# How a Small Helical Binder Meets an AraC/XylS-Type Domain

What does the binder cover on its target? It lays its helix 2 along a helical surface that mixes greasy and charged residues. The target is an HTH araC/xylS-type domain-containing protein from an Alteromonas bacterium, and the binder is an 80-residue minibinder. Proteins of this family typically bind DNA and regulate transcription. Every structure and every effect on binding described here was computed, and none was measured in a laboratory.

Target sequence: MARPKRFNTAQDFELQLSRIIEGLIDYHSRLPELERKDIQVAQIAEKLGVSINTLRRWCQEFSGVSAREFLAIYRVEKAKLLLKSGFKSSDVAHQLAFTEHKTFSALFKRHAHKTPSNFANYLFSAETSFLLSTRNYKAIKCLE

Starting binder sequence: SEGLSIEEFVEAIRNSKSLEIRMKLKFALEAAEVLYEILKERARKRGIELTEENLEKIRETVEKFLKKDLIEIYEEMEAQ

The predicted pose of the binder on its target:
């Protein structure tokens, strides 16, 4: 007897997994500093109501990466968004539920090939230069 | 190519078989929305009225940054 399908498309799975990850990040980032723990793949499986082995199989089938890599990609791409929004690297690490900044920095550098501080400074500097050099600053002086 | 519209880039990238590429698209779109709100807030703090003309200037700036992100994602997708 075939089991009922839980997910119809890769996009359905990715959306559900991203929502679970977002919820875990939100929960852990709000914990007092002494109670904070790194997000574990087992917690993701628990939220889905499946074993770690089932989660591993689904991640391979629908996303093509491990659950740990899915979490890493999500956090790094979200970190880029937060850095572009003006948050400092330490605040980004906290918001993404890292217990240590060095762990965040190492993960970010591995995926983005820049430290979080270099990434933020580069984008801020480029954005400022772009606003000053490419728009008619006389026409947008009202934005000062 | 450089001649694609934002909408054409998004459609092409959305159909990628790579999770990493699709995730980059997801957050590039969110980044554009966040940047738009940031620029509006900066204008308000400077006492700049958010007229349709000023909102369009902000939108044009945001679209330029978004399109740069989309081109980079598209090139990464094509290199795979």
């Amino acid at each position: 007897m075939a089991r009922p399908k839980r997910f119809n498309t890769a996009q359905d799975f990715e959306l559900q997994l991203s929502r679970i990850i977002e919820g875990l990040i939100d929960y852990h980032s709000r914990l007092p500093e002494l109670e904070r723990k790194d997000i574990q793949v087992a917690q993701i499986a628990e939220k889905l109501g499946v074993s770690i082995n089932t989660l591993r199989r689904w991640c391979q089938e629908f996303s093509g990466v491990s659950a740990r890599e899915f979490l890493a990609i999500y956090r790094v791409e979200k970190a880029k968004l937060l850095l572009k929004s003006g948050f400092k690297s330490s605040d980004v690490a906290h918001q993404l539920a890292f217990t240590e900044h060095k762990t965040f920095s190492a993960l970010f550098k591995r995926h983005a090939h820049k430290t979080p501080s270099n990434f933020a400074n580069y984008l801020f500097s480029a954005e400022t230069s772009f606003l000053l050099s490419t728009r008619n600053y006389k026409a947008i002086k009202c934005l000062e | 190519s450089e001649g694609l519209s934002i909408e054409e880039f998004v459609e092409a990238i959305r159909n990628s078989k790579s999770l990493e590429i699709r995730m980059k698209l997801k957050f590039a779109l969110e980044a554009a929305e966040v940047l738009y709100e940031i620029l509006k807030e900066r204008a308000r703090k400077r006492g700049i009225e958010l007229t349709e003309e000023n909102l369009e200037k902000i939108r044009e700036t945001v679209e330029k940054f978004l399109k740069k992100d989309l081109i980079e994602i598209y090139e990464e997708m094509e290199a795979q």

The target's Phe70, Ile73, Tyr74 and Leu81 offer hydrophobic contact, while its Glu14 and Glu77 are acidic and its Lys78, Lys80 and Lys84 are basic. In the starting model, binder Arg22 pairs with Glu14, Lys24 with Glu77, and Asp69, on helix 3, with Lys84. Binder Leu19, Met23 and Phe27 add hydrophobic cover on helix 2.

1. What happens on helix 3 of the binder with two swaps, Lys57 to Phe and Glu72 to Lys, when neither old residue has a steady contact with the target? Computed binding goes up, and both swaps enter the working design. Phe57 now rests against the target's Ile140, while Lys72 still touches nothing steadily. The pose shifts, and binder Leu39 gains contact with Leu132. The added aromatic surface probably helps, though the two swaps are not tested apart.

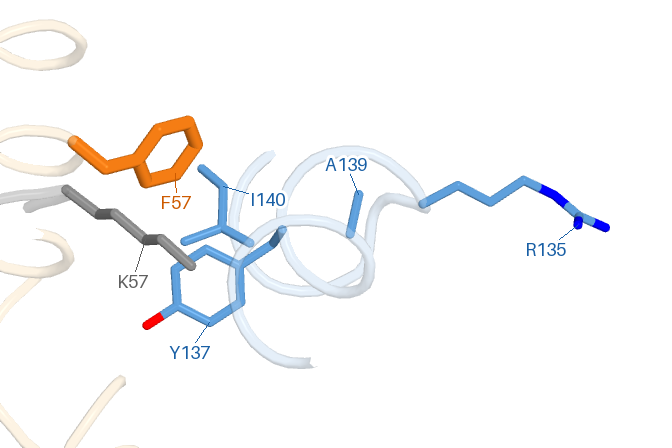
Lys57 to Phe in close-up, with the old side chain gray, the new one orange, and the target's Arg135, Tyr137, Ala139 and Ile140 blue. The close-ups each come from a single predicted structure, whose polar contacts are dashed; some don't hold up in repeat predictions, and the text doesn't count them.

2. Can helix 2 take Glu20 to Leu, Lys24 to Arg and Arg42 to Pro together? Glu20 lies against the target's Ile73 but close to the like-charged Glu77; Lys24 forms a salt bridge with Glu77; Arg42 hydrogen-bonds to Ser129 and touches Leu132. The trio is predicted to be severely damaging, so the working design stays. The new side chains have no dependable placement to read. Proline fits poorly within a helix, which may be part of the trouble.

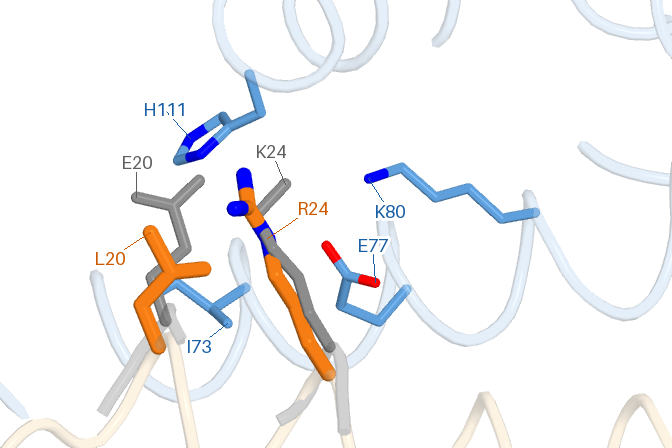
Lys24 to Arg and Glu20 to Leu, drawn with the target's Ile73, Glu77, Lys80 and His111.

3. How does the interface respond to Phe27 to Gln and Arg42 to Asn on helix 2, plus Glu49 to Arg in the loop? Phe27 covers the target's Tyr74, Glu77 and Lys78, Arg42 holds Ser129 and Leu132, and Glu49 has no steady contact. This candidate is far inferior by the score and is set aside. Again the prediction gives no reliable new contacts. Polar glutamine is probably a poor substitute for the aromatic ring beside Tyr74, but the swaps are not separated.

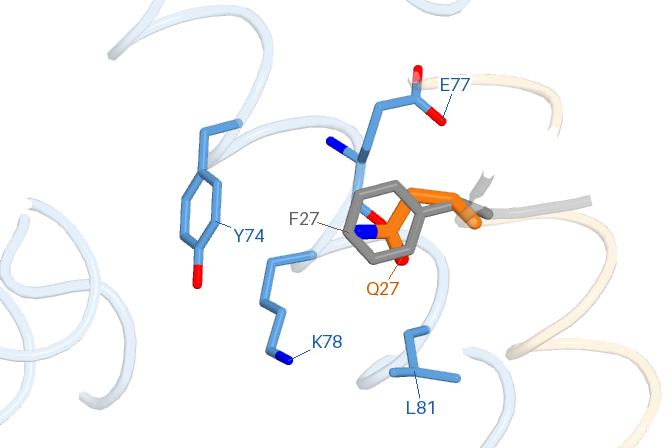
Phe27 to Gln, drawn with the target's Tyr74, Glu77, Lys78 and Leu81.

4. What if the charges change through Glu20 to Lys, Arg22 to Tyr and Glu53 to Arg? Glu20 sits against the target's Ile73 near Glu77, Arg22 makes a salt bridge with Glu14, and Glu53, on helix 3, meets nothing steadily. Computed binding goes down sharply, and the working design is unchanged. No trustworthy pose shows where the new residues go. Tyrosine carries no positive charge to pair with Glu14, a plausible cost.

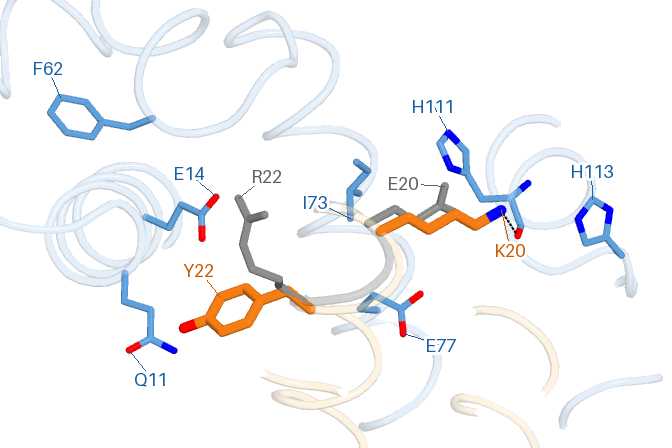
Arg22 to Tyr and Glu20 to Lys, drawn with the target's Gln11, Glu14, Phe62, Ile73, Glu77, His111 and His113.

5. How much side chain does the middle of helix 2 need, if Phe27 and Glu30 both become Ala? Phe27 lies on the target's Tyr74, Glu77 and Lys78, whereas Glu30 only grazes Lys78 and Leu81. The pair is predicted to be highly damaging, and neither swap is kept. The new contacts cannot be read with confidence. Alanine is much smaller than phenylalanine, so lost coverage at position 27 is a likely contributor.

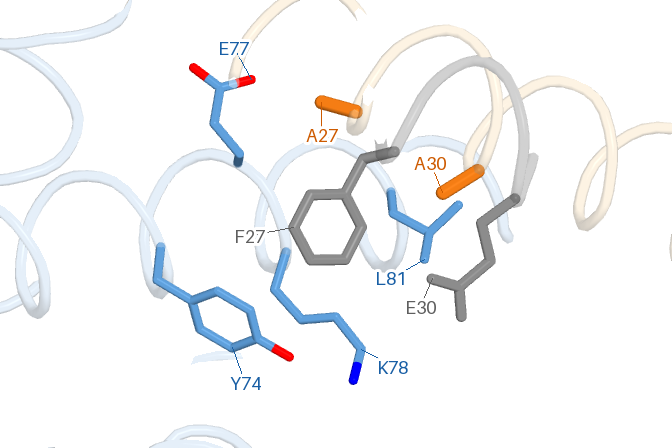
Phe27 to Ala and Glu30 to Ala, drawn with the target's Tyr74, Glu77, Lys78 and Leu81.

6. Would the binder accept Leu19 to Asn and Ala31 to Ile on helix 2, with Phe57 to Ala on helix 3? Leu19 touches the target's Glu14 and Phe70, Ala31 makes slight contact with Leu81, and Phe57 leans on Ile140. By the score this candidate is greatly inferior, and the working design stands. Its interface is not reliably placed. Asn19 and Ala57 both offer less hydrophobic surface than the residues they replace, which may be part of the cost.

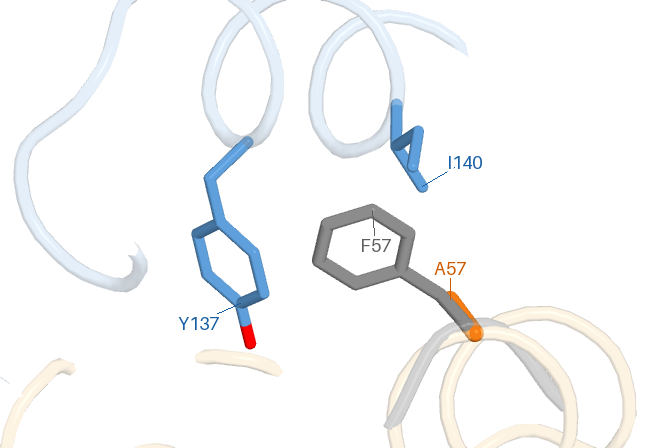
Phe57 to Ala, laid onto the earlier design's pose, with the target's Tyr137 and Ile140.

7. What do Ile13 to Leu on helix 1, and Ile38 to Gln and Arg46 to Lys on helix 2, do together? Ile13 has no steady contact, Ile38 only brushes the target's Phe124, and Arg46 hydrogen-bonds to the backbone of Leu132 while lying against it. Computed binding goes up by a large margin, and all three swaps are carried forward. Gln38 hydrogen-bonds to the backbone of Ser85 and also touches Leu123; Lys46 moves to Leu131; Leu13 remains without contact. The pose shifts too: binder Ala31 meets Leu81, and Leu35 and Leu39 reach Ala126, though Leu39 leaves Leu132. Glutamine can hydrogen-bond through its side chain where isoleucine cannot, a likely but unisolated benefit.

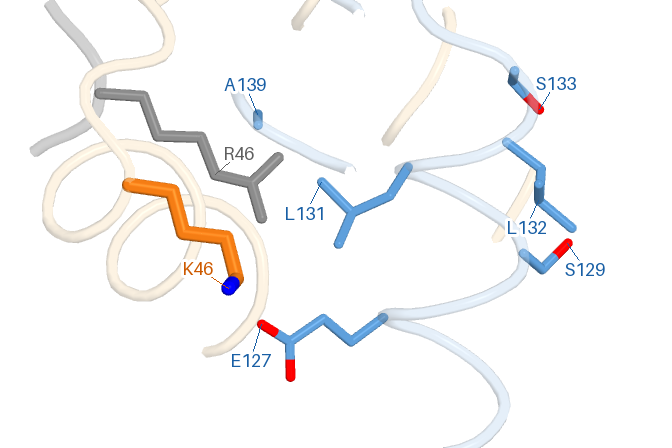
Arg46 to Lys, drawn with the target's Glu127, Ser129, Leu131, Leu132, Ser133 and Ala139.

8. Can a large aromatic stand in at position 22, with Arg22 to Trp alongside Leu35 to Met? Arg22 pairs with the target's Glu14, and Leu35 rests on Leu123 and Ala126. The two swaps are predicted to be strongly damaging, and the working design remains. Trp22 does touch Glu14, Leu15 and Ser18, and Met35 touches Tyr122 and Ala126. Elsewhere, binder Glu30 forms a salt bridge with Lys78, and the backbone of Arg14 hydrogen-bonds to Gln11. Losing the charge pairing with Glu14 may cost more than the added contact returns.

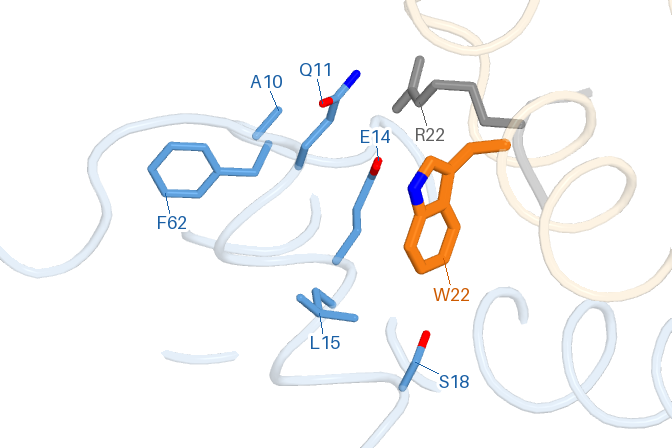
Arg22 to Trp, drawn with the target's Ala10, Gln11, Glu14, Leu15, Ser18 and Phe62.

9. Do two hydrophobic exchanges, Leu19 to Val and Val34 to Ile, suit helix 2? Leu19 contacts the target's Glu14, Val65 and Phe70, and Val34 just reaches Leu81 and Ser85. The candidate is far inferior by the score and goes no further. Yet Val19 keeps all of its contacts and adds Ser63, and Ile34 sits against Leu81. In the shifted pose, Leu35 and Leu39 lose Ala126 and Ala31 loses Leu81, while Glu30 gains Leu81, Leu35 gains Tyr122 and Phe65 gains Glu127. The contacts do not clearly explain so large a drop.

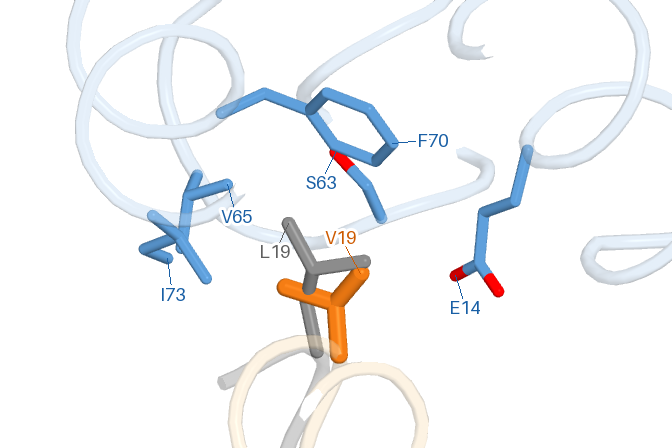
Leu19 to Val, drawn with the target's Glu14, Ser63, Val65, Phe70 and Ile73.

10. What follows from Glu30 to Asp and Ala43 to Leu on helix 2, with Ile58 to Pro on helix 3? Glu30 has only light contact with the target's Leu81, while Ala43 and Ile58 both lie against Phe130. Computed binding goes down steeply, leaving the working design as it was. Asp30 keeps its light touch, Leu43 turns to Tyr137, and Pro58 has no steady contact. Ala31, Leu35 and Leu39 also lose their contacts with Leu81 and Ala126, despite new ones elsewhere. Proline's poor fit within a helix may contribute.

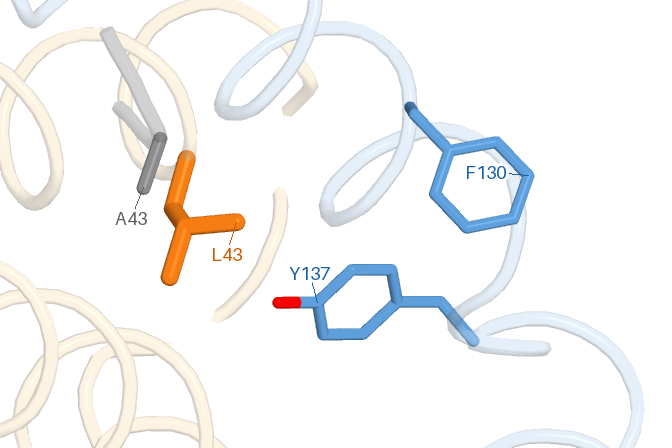
Ala43 to Leu, drawn with the target's Phe130 and Tyr137.

11. How do three hydrophobic positions take more polar residues, through Leu19 to Arg, Phe27 to Asp and Phe65 to Tyr? Leu19 meets the target's Glu14, Val65 and Phe70; Phe27 meets Tyr74, Glu77 and Lys78; Phe65, on helix 3, meets Tyr122, Ser125 and Ala126. The trio is predicted to be severely damaging and is not adopted. No firm contacts emerge for the replacements. Asp27 would bring a negative charge to a spot beside Glu77, a probable penalty among several possible ones.

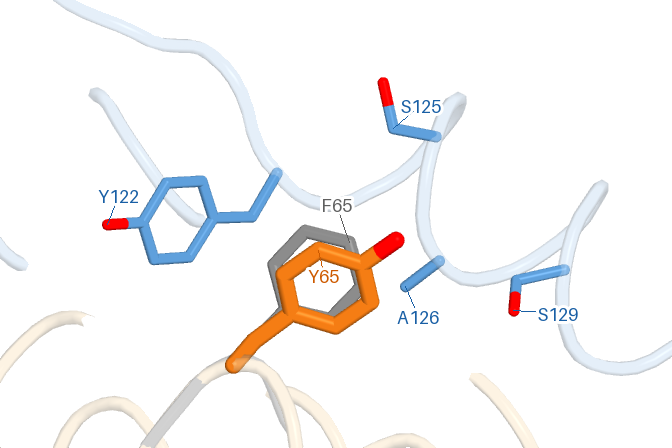
Phe65 to Tyr, laid onto the earlier design's pose, with the target's Tyr122, Ser125, Ala126 and Ser129.

12. How do Arg22 to Val, Met23 to Trp and Glu53 to Tyr fare as a set? Arg22 holds its salt bridge with the target's Glu14, Met23 nestles among Phe70, Ile73, Tyr74 and Glu77, and Glu53 has no steady partner. Computed binding drops heavily, so the working design is retained. The predicted placement is too uncertain to compare contacts. Valine cannot replace arginine's charge opposite Glu14, which may explain part of the loss.

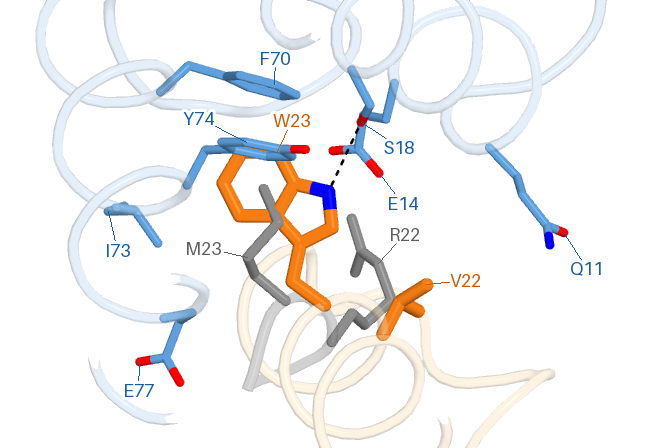
Met23 to Trp and Arg22 to Val, drawn with the target's Gln11, Glu14, Ser18, Phe70, Ile73, Tyr74 and Glu77.

13. Is helix 2 open to Leu19 to Val combined with Ala31 to Val? Leu19 covers the target's Glu14, Val65 and Phe70, and Ala31 rests on Leu81. This candidate is inferior by the score, plainly though not drastically, and the working design holds. Val19 retains its contacts and adds Ser63; Val31 still meets Leu81. The losses lie elsewhere: Leu35 and Leu39 leave Ala126, and Gln38 leaves Leu123, while Phe57 gains Leu131. That shift may matter more than the swapped residues' own contacts.

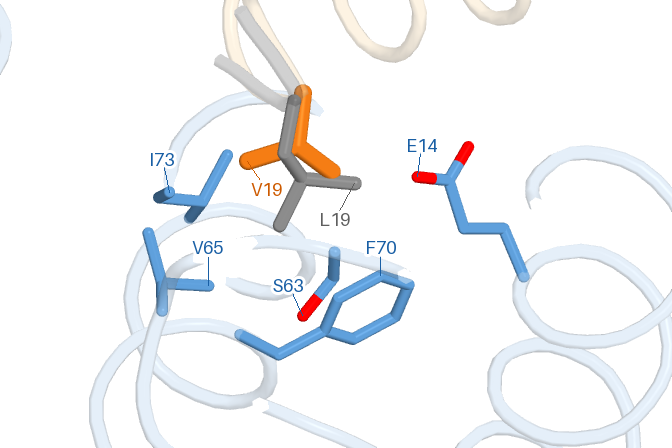
Leu19 to Val, drawn with the target's Glu14, Ser63, Val65, Phe70 and Ile73.

14. What if Arg22 becomes Phe, Asp69 becomes Leu and Lys72 becomes Tyr? Arg22 pairs with the target's Glu14; Asp69 forms a salt bridge with Lys84 and a hydrogen bond to Tyr122; Lys72 has no steady contact. The set is predicted to be very damaging, and none of it is kept. The binder settles in a different pose, with Phe22 against Glu14 and Leu15, Leu69 against Phe124, and Tyr72 still unengaged. Two charge pairings disappear at once, a likely cost.

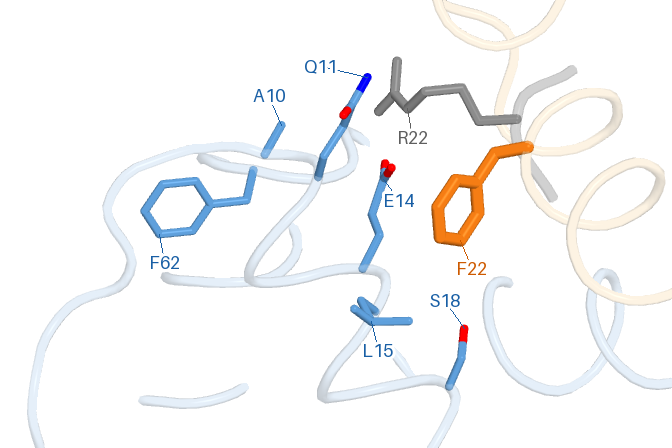
Arg22 to Phe, drawn with the target's Ala10, Gln11, Glu14, Leu15, Ser18 and Phe62.

15. Can helix 3 manage with Thr61 to Gly and Phe65 to Gln? Thr61 touches the target's Ala126 and Phe130, and Phe65 lies over Tyr122, Ser125 and Ala126. Computed binding goes down, clearly but not by the widest margin, and the working design continues. Gly61 only skims Leu131, and Gln65 only skims Tyr122. Leu39 and Arg42 gain Leu132 and Val34 gains Leu81, but Leu35 and Leu39 lose Ala126 and Ala31 loses Leu81. Less hydrophobic coverage from helix 3 is the likely reason.

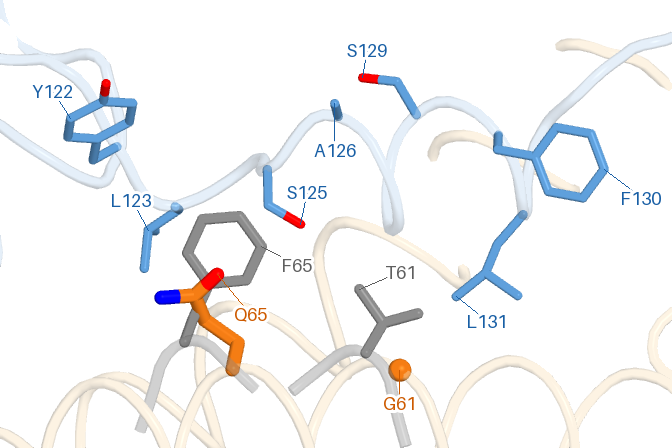
Phe65 to Gln and Thr61 to Gly, drawn with the target's Tyr122, Leu123, Ser125, Ala126, Ser129, Phe130 and Leu131.

16. And if Arg14 to Lys, Leu19 to Val and Thr61 to Ile arrive together? Arg14, on helix 1, barely reaches the target's Gln11; Leu19 contacts Glu14, Val65 and Phe70; Thr61 contacts Ala126 and Phe130. The trio is predicted to be tolerated, with binding about level, so the working design is not replaced. Lys14 has no steady contact, Val19 keeps its neighbors and adds Ser63, and Ile61 moves to Leu131. Glu30 gains a salt bridge with Lys78, while Leu35 and Leu39 lose Ala126 and Met23 loses Glu77. These gains and losses may roughly cancel.

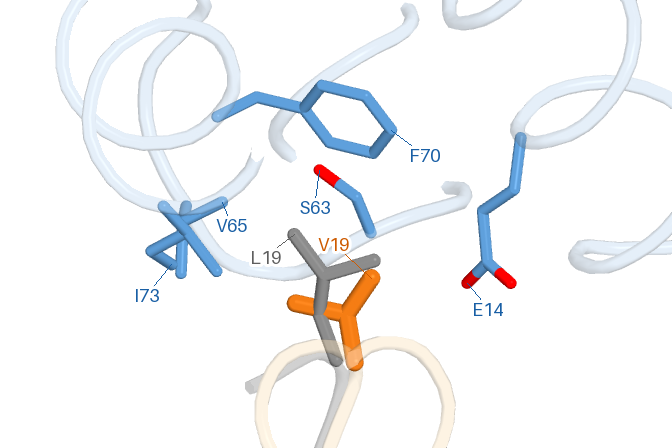
Leu19 to Val, drawn with the target's Glu14, Ser63, Val65, Phe70 and Ile73.

Which design finishes best? It is the one formed at the seventh candidate, carrying Ile13 to Leu, Ile38 to Gln, Arg46 to Lys, Lys57 to Phe and Glu72 to Lys. It is predicted to bind far better than the starting design.

Final binder sequence: SEGLSIEEFVEALRNSKSLEIRMKLKFALEAAEVLYEQLKERARKKGIELTEENLEFIRETVEKFLKKDLIKIYEEMEAQ

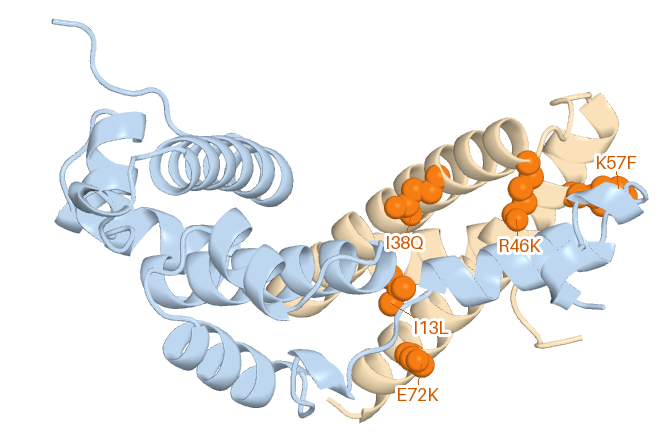
The whole final complex, with the target pale blue, the binder pale orange, and the side chains that differ from the start shown as orange spheres.

What does this target want from a binder? The predictions favor a helix 2 that combines well-placed charge with hydrophobic bulk. Position 22 appears to need a positive charge facing the target's Glu14: Tyr, Trp, Val and Phe all appear in sharply weaker candidates, though always with other swaps. Position 27 favors a large aromatic over Tyr74, Glu77 and Lys78, since sets containing Gln, Ala or Asp there all fall far. Position 19 seems best kept hydrophobic; Val gives mixed results in company, including one level result, while sets with Asn or Arg do badly.

Farther along, Gln38 suits the backbone of Ser85, and Leu35 and Leu39 suit the surface around Ala126. On helix 3, Phe57 and Phe65 supply aromatic cover, and Asp69 offers a negative charge to Lys84. The predictions lean against proline within either helix, and against trading these charge pairs or aromatic contacts for small or mismatched side chains. Because the swaps were tested in groups, these remain leanings, not isolated effects.